Target, a bacteriohemerythrin from Desulfocapsaceae: MTELIWKQSYNTGIHEIDIQHRQLLDYVNQLDTARKLNSRTKVKNVIEGMADYTLSHFAFEEALMEQANYPFTGPHRHIHKTLIARVVTFSERFKAGEDIADEFHALLRRWLINHIQRDDAAYVKPVRAHLRAIEQEKASSMEKKDPSSWLSRVAKKFFGG

Starting binder: MSREWLRQRAERILKMAAIIYRQYRREANGGGSPDPRESRRILTILYILFARALKLLEEVRRL

In silico complex, binder last:
């Protein structure tokens, strides 16, 4: 298996989504490296980090789709749920001592690119349109003067920073 | 959907909100003054995430 290389065609044009997809691609490559090193500890750490990040990424995408009233949010959530179930099963097999790294890497390598280019691409237009509409609404009321100040106050309130 | 699933989902949304904000902070610190367009985009996204997380937590409270 060769390293996955990011292609411009994978970009959705939603900055945060594109960063998150690059991070997922990096996890797939980290799994490839860890399995080639035959290091059970490295494989474990990659699986755990990848699973954790994937759950947060899917929750983010679904929140954006829901906010935009994307009509296919339900089917898209089902696709996410199906992958999560597969990831959980691989994690259970791994904990039981099974050597799953090659099989799991092959699944994720194929799944990630197909998902980005097919399923995620479908929500891009409606989600971007909704984000622009909210940005225009907020610009007319609050953030026009100093949005970084508003952002810092919101972050401090919710993240304690 | 179960009480545990709803709570876990709200936590996942908030975790990603924190990740997004930290990435924004790193980019702003490396680039000098914050770009107001970037700040408005991040504020919009955090607004959506917090609104959704609060809605989920209200559903948990009602269950």
């Amino acid at each position: 298996m060769t390293e996955l290389i990011w292609k411009q065609s994978y970009n959705t044009g939603i900055h945060e989504i594109d960063i998150q997809h690059r991070q997922l691609l990096d996890y797939v490559n980290q799994l490839d490296t860890a399995r080639k090193l035959n290091s059970r500890t490295k494989v474990k750490n990659v699986i755990e980090g990848m699973a954790d990040y994937t759950l947060s990424h899917f929750a983010f995408e679904e929140a954006l789709m829901e906010q935009a009233n994307y009509p296919f949010t339900g089917p898209h959530r089902h696709i996410h749920k199906t992958l999560i179930a597969r990831v959980v099963t691989f994690s259970e097999r791994f904990k039981a001592g099974e050597d799953i790294a090659d099989e799991f890497h092959a699944l994720l390598r194929r799944w990630l690119i197909n998902h980005i280019q097919r399923d995620d691409a479908a929500y891009v237009k409606p989600v971007r349109a909704h984000l622009r509409a909210i940005e225009q609404e907020k610009a007319s009321s609050m953030e026009k003067k100093d949005p970084s100040s508003w952002l810092s106050r919101v972050a401090k309130k919710f993240f304690g920073g | 959907m179960s009480r545990e699933w709803l709570r876990q989902r709200a936590e996942r949304i908030l975790k990603m909100a924190a990740i997004i904000y930290r990435q924004y902070r790193r980019e702003a610190n490396g680039g000098g003054s914050p770009d107001p367009r970037e700040s408005r985009r991040i504020l919009t996204i955090l607004y959506i995430l917090f609104a959704r997380a609060l809605k989920l937590l209200e559903e948990v409270r009602r269950l």

The binder is a 63-residue pair of helices joined by a loop. It lies across a helical face of the target that mixes acidic residues (E16, D52, E62, E66) with hydrophobic ones (Y53, F60, L131, I134), and it also meets L151 and F159 near the target's C-terminus. Every structure here is computed, and every verdict on binding comes from a prediction, with nothing measured.

Each mutant is built on the current lead, the best design so far, and compared with it. Edits are always to the binder.

What does R52E do? R52, on the second helix, rests against target A63 and forms a salt bridge with target E66.

Prediction: The modelled interaction gets stronger, and this mutant becomes the current lead. E52 lies along target A63, E66 and Q67 and hydrogen-bonds to Q67. That bond, with small packing shifts elsewhere, may outweigh having a like charge beside E66.

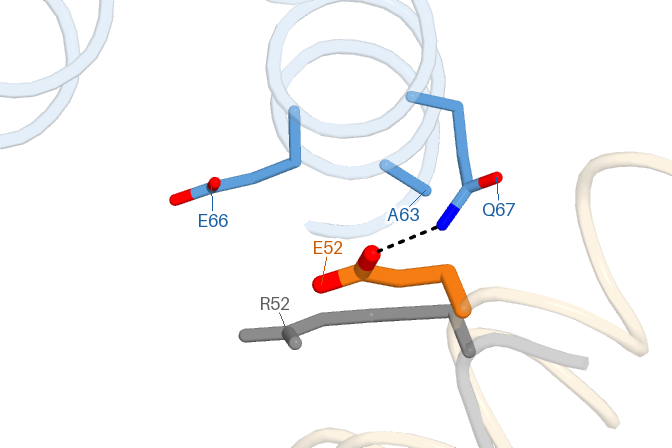
R52E beside target A63, E66 and Q67, with the old side chain gray, the new one orange and target residues blue. Here and below, any dashes link polar atoms that lie close in one sampled model; the description keeps to bonds found in a majority of the models.

How about L14F? L14, on the first helix, only grazes target F159.

Prediction: The modelled interaction is essentially unchanged. The ring also just brushes F159, so its bulk seems to go unused.

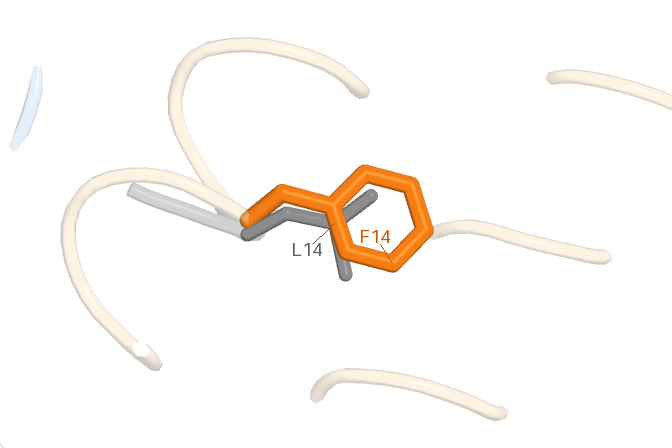
L14F, with no target residue near enough to draw.

And the same swap on the second helix, L46F? L46 leans on target L151.

Prediction: Modelled strength holds steady. F46 keeps L151 and reaches target F159, but leucine apparently serves this patch just as well.

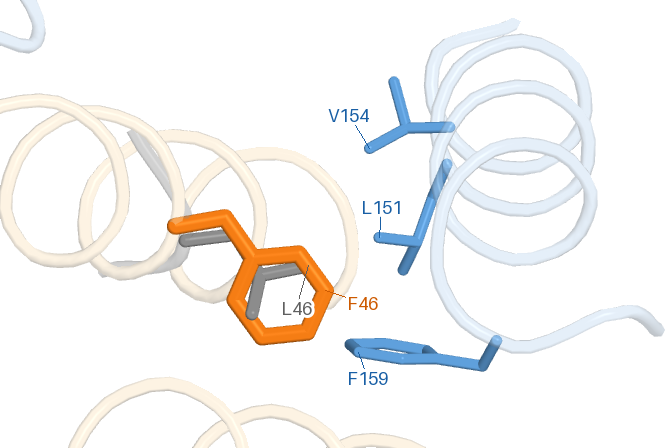
L46F with target L151, V154 and F159.

What if R12Q and Y21L come together? On the first helix, R12 has a salt bridge to target D52, hydrogen bonds to D52 and S56, and contact with L55. Y21 sits against target L151, A155 and F159.

Prediction: The modelled interaction stays about level. Q12 keeps only L55 and L21 only F159. The contacts don't explain why these losses cost so little.

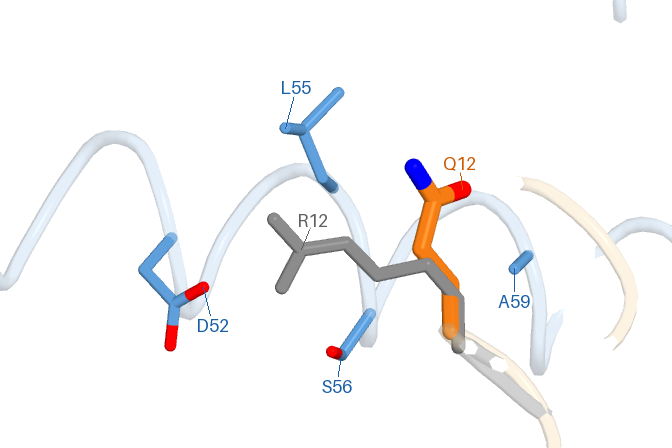
R12Q with target D52, L55, S56 and A59.

What comes of pairing R9Q with Q23R? Also on the first helix, R9 touches target A59 and forms a salt bridge with E62, but lies near the target's positive R77. Q23 has no lasting target contact.

Prediction: This pair strengthens the modelled interaction and takes over as the current lead. Q9 keeps A59 and hydrogen-bonds to E62, while R23 forms a salt bridge with target E16 and lies against target I19. Binder R41 gains a hydrogen bond to target H15, and R12 loses its bonds to D52 and S56. Less repulsion from R77 and the new charge pair could both help, but neither edit is tested alone.

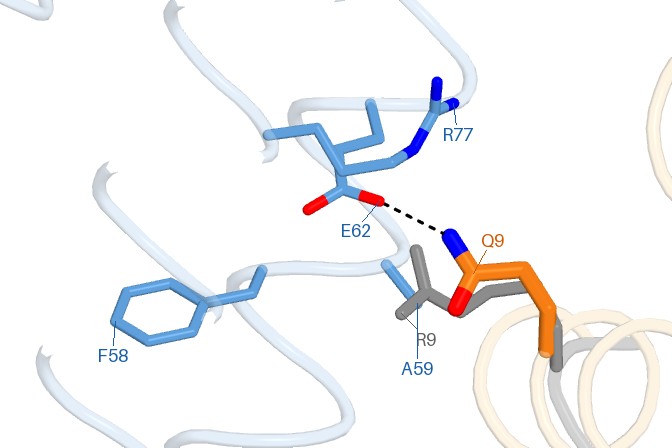
R9Q with target F58, A59, E62 and R77.

Does S33G matter? S33 sits in the loop, with no regular partner on the target.

Prediction: There is no real change in the modelled interaction. Glycine finds no partner either.

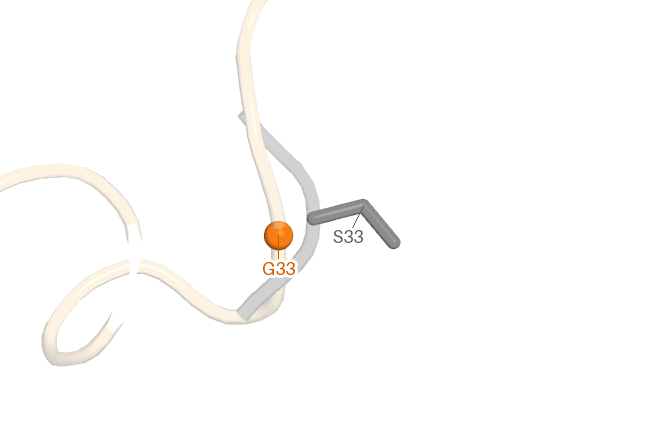
S33G, with no target residue within drawing range.

What about I48V? I48, on the second helix, meets target Q67 and L131.

Prediction: The modelled interaction is much as before. V48 keeps Q67 and trades L131 for target I134, so either branched hydrophobic side chain seems to fit.

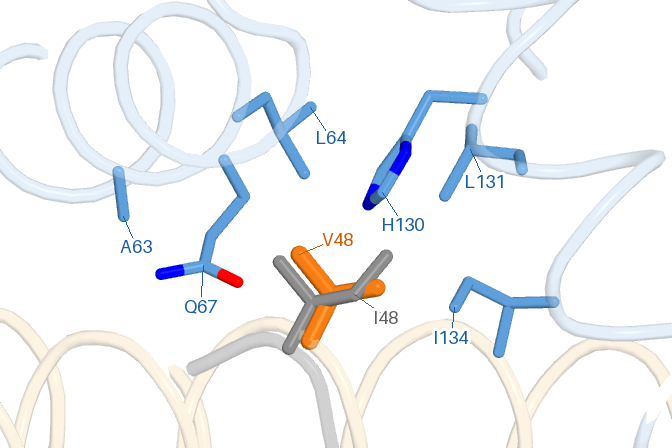
I48V among target A63, L64, Q67, H130, L131 and I134.

What does R12Q do by itself? In the current lead, R12 touches only target L55.

Prediction: The modelled interaction gets far weaker. The binder takes a different pose, with Q12 against target I134 and W150 and a backbone hydrogen bond to Q67. The same edit was tolerated alongside Y21L on the previous lead, so this may reflect a fragile pose more than a need for arginine.

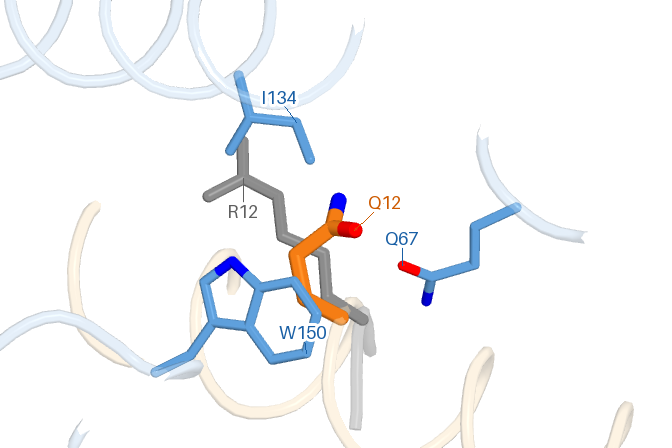
R12Q with target Q67, I134 and W150, the old binder laid onto the new pose.

And R12Q with I19R? R12 rests on target L55, and binder I19, further along the first helix, on target Y53.

Prediction: This time the modelled interaction matches the current lead's. Q12 touches L55 and hydrogen-bonds to the backbone of target S56. R19 keeps Y53 and adds a salt bridge to target D52, though binder R41 loses its bonds to target H15 and E16. The new bridge may steady the pose, but Q12 was also tolerated without it.

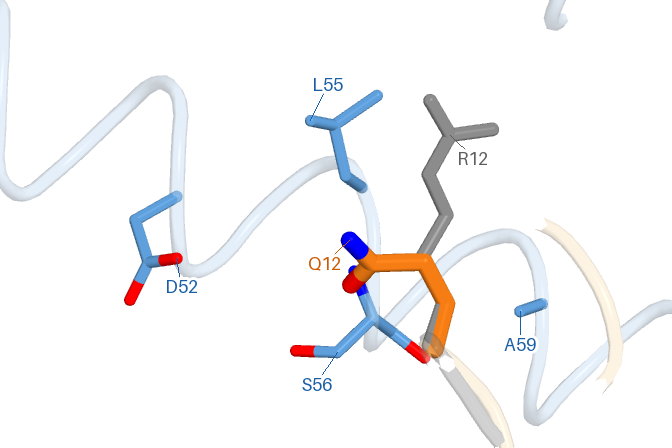
R12Q near target D52, L55, S56 and A59.

How does W5Y fare? W5, early in the first helix, lies against target R77.

Prediction: Little changes in modelled strength. Y5 meets target K81 instead, and binder Q9 loses touch with target A59. Either ring can plausibly rest against a long basic side chain.

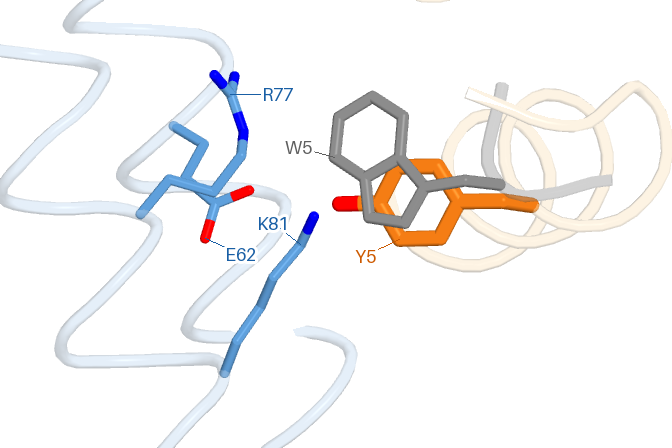
W5Y with target E62, R77 and K81.

What happens with the charge reversal R41E? R41, on the second helix, touches and hydrogen-bonds to target H15 and forms a salt bridge with E16.

Prediction: The modelled interaction comes out about even. E41 touches target I14 and H15 and hydrogen-bonds to the backbone of H15 and E16. Binder R12 regains its bonds to target D52 and S56, while contacts with target P147 and S148 fall away. These shifts may cancel.

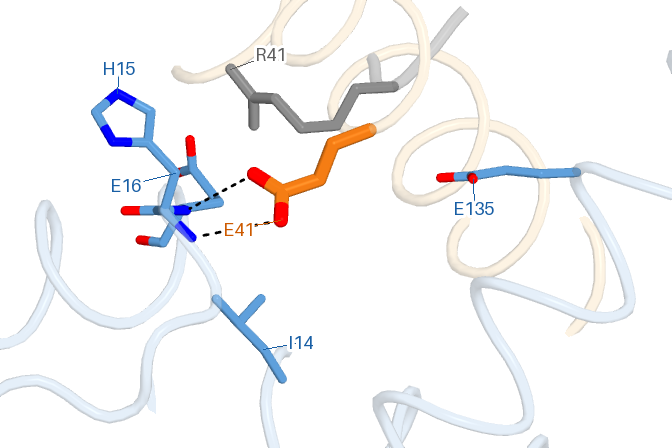
R41E with target I14, H15, E16 and E135.

What does A51K bring? A51, on the second helix, hardly reaches target Q67.

Prediction: The modelled interaction is neither stronger nor weaker. K51 lies against Q67 but forms no charge pair, which may be why it adds little.

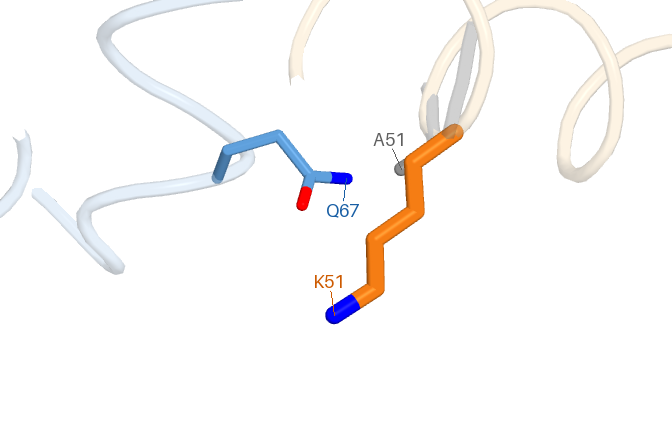
A51K beside target Q67.

What about E38R? E38, near the start of the second helix, has no consistent contact with the target.

Prediction: The modelled interaction weakens sharply, and the binder can no longer be placed reliably. The contacts offer no explanation. One guess is that E38 balances the binder's nearby arginines.

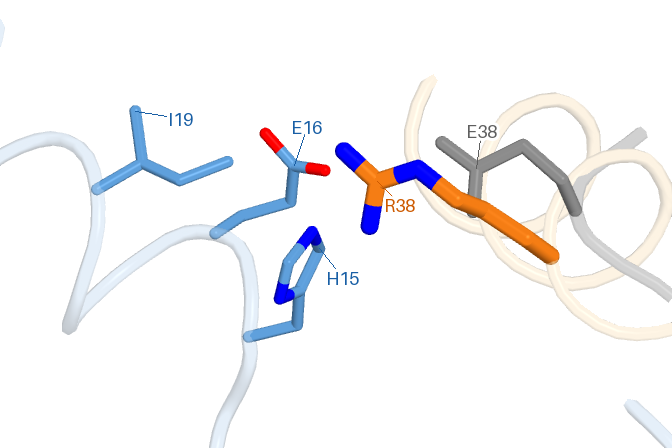
E38R near target H15, E16 and I19, the mutant laid onto the earlier design's pose.

What does keeping the charge with R41K do? R41 bonds to target H15 and E16.

Prediction: Modelled strength is about the same. K41 gives up both partners and merely skims target E135. Together with R41E, this suggests that the arginine's bonds are dispensable.

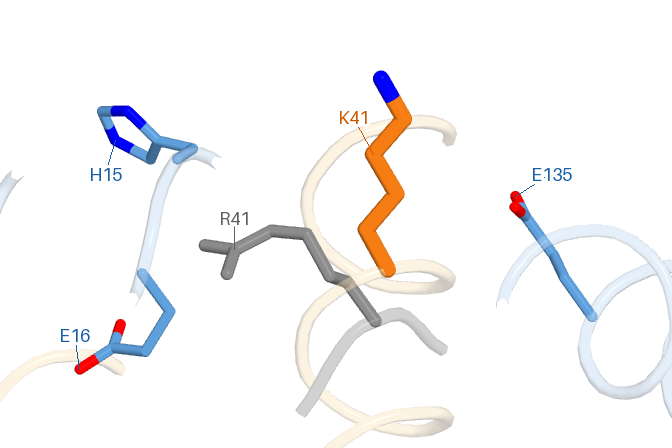
R41K with target H15, E16 and E135.

How do W5Y and I19R behave together? Binder W5 touches target R77, and binder I19 touches target Y53.

Prediction: They leave the modelled interaction about where it was. Y5 again moves to target K81. R19 keeps Y53 and bonds to target D52 and S56, perhaps gaining little because binder K15 already pairs with D52 in the current lead.

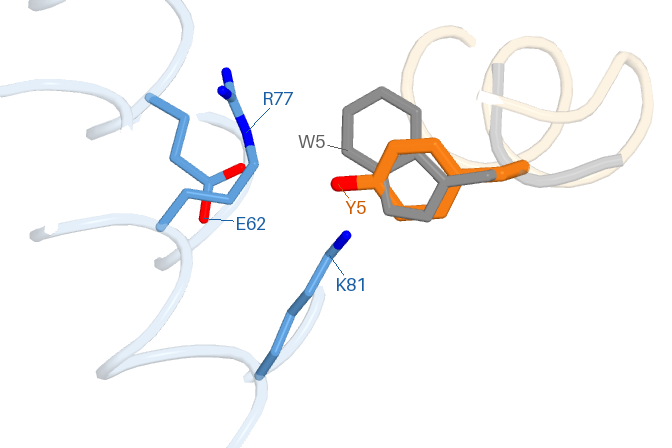
W5Y near target E62, R77 and K81.

And I19R with I48V? Binder I19 contacts target Y53, and I48 contacts target Q67 and L131.

Prediction: No clear difference appears in the modelled interaction. R19 makes the same contacts as in the previous mutant, and V48 meets target L64, Q67 and I134. Binder R40 gains a salt bridge to target E135 as R41 loses its bonds to H15 and E16, possibly an even trade.

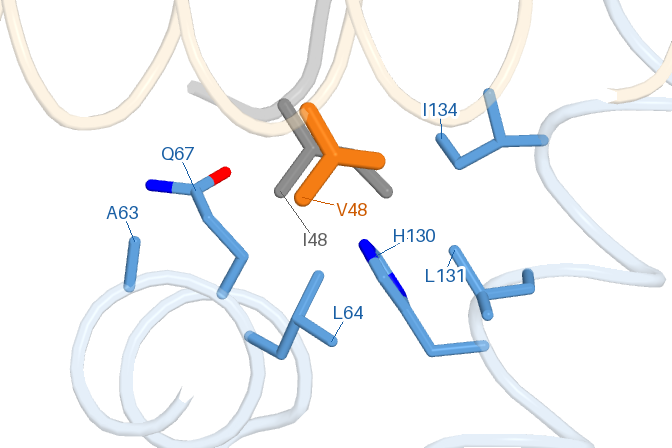
I48V with target A63, L64, Q67, H130, L131 and I134.

What about I19R with R41E? Binder I19 lies on target Y53, and R41 bonds to target H15 and E16.

Prediction: The modelled interaction remains on a par with the current lead's. R19 pairs with target D52 and E41 bonds to the backbone of target H15 and E16, but contacts with target L131, P147 and S148 drop out, perhaps offsetting any gain.

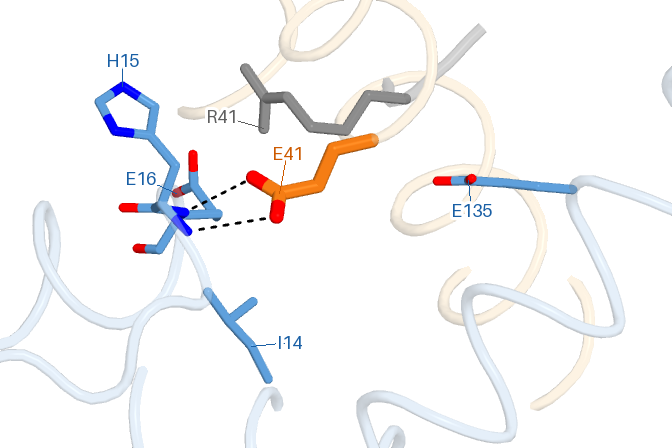
R41E beside target I14, H15, E16 and E135.

The best design overall carries R9Q, Q23R and R52E. Its modelled interaction is far stronger than the starting binder's, and its interface is predicted with confidence.

Final binder: MSREWLRQQAERILKMAAIIYRRYRREANGGGSPDPRESRRILTILYILFAEALKLLEEVRRL

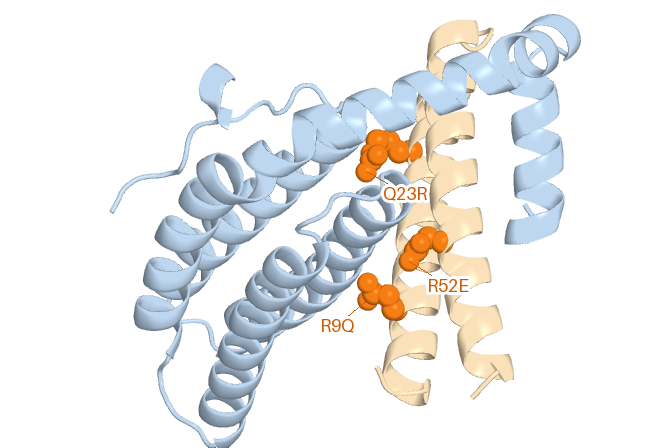
The final complex, with the target pale blue, the binder pale orange and the side chains that differ from the start as orange spheres.

So what does this target want? The predictions favor a broad hydrophobic core. Binder M16, I20, I45 and L49 gather around target F60, while binder Y21, Y24, I42, L43 and F50 cover the stretch from target L151 to F159. Most of these were never edited, so the case for them rests on modelled contacts. Position 48 accepts isoleucine or valine, and extra aromatic bulk at 14 or 46 brings no predicted gain.

Around that core, the predictions favor a glutamate at 52 that hydrogen-bonds to target Q67, and the combination of a neutral, polar glutamine at 9, near target E62 and R77, with an arginine at 23 facing target E16. Positions 5, 19 and 41 tolerate the alternatives tried. The edits to avoid are E38R and, on this lead, R12Q alone. Adding positive charge just because the site is acidic is not enough: R19 repeatedly finds target D52 without strengthening the modelled interaction.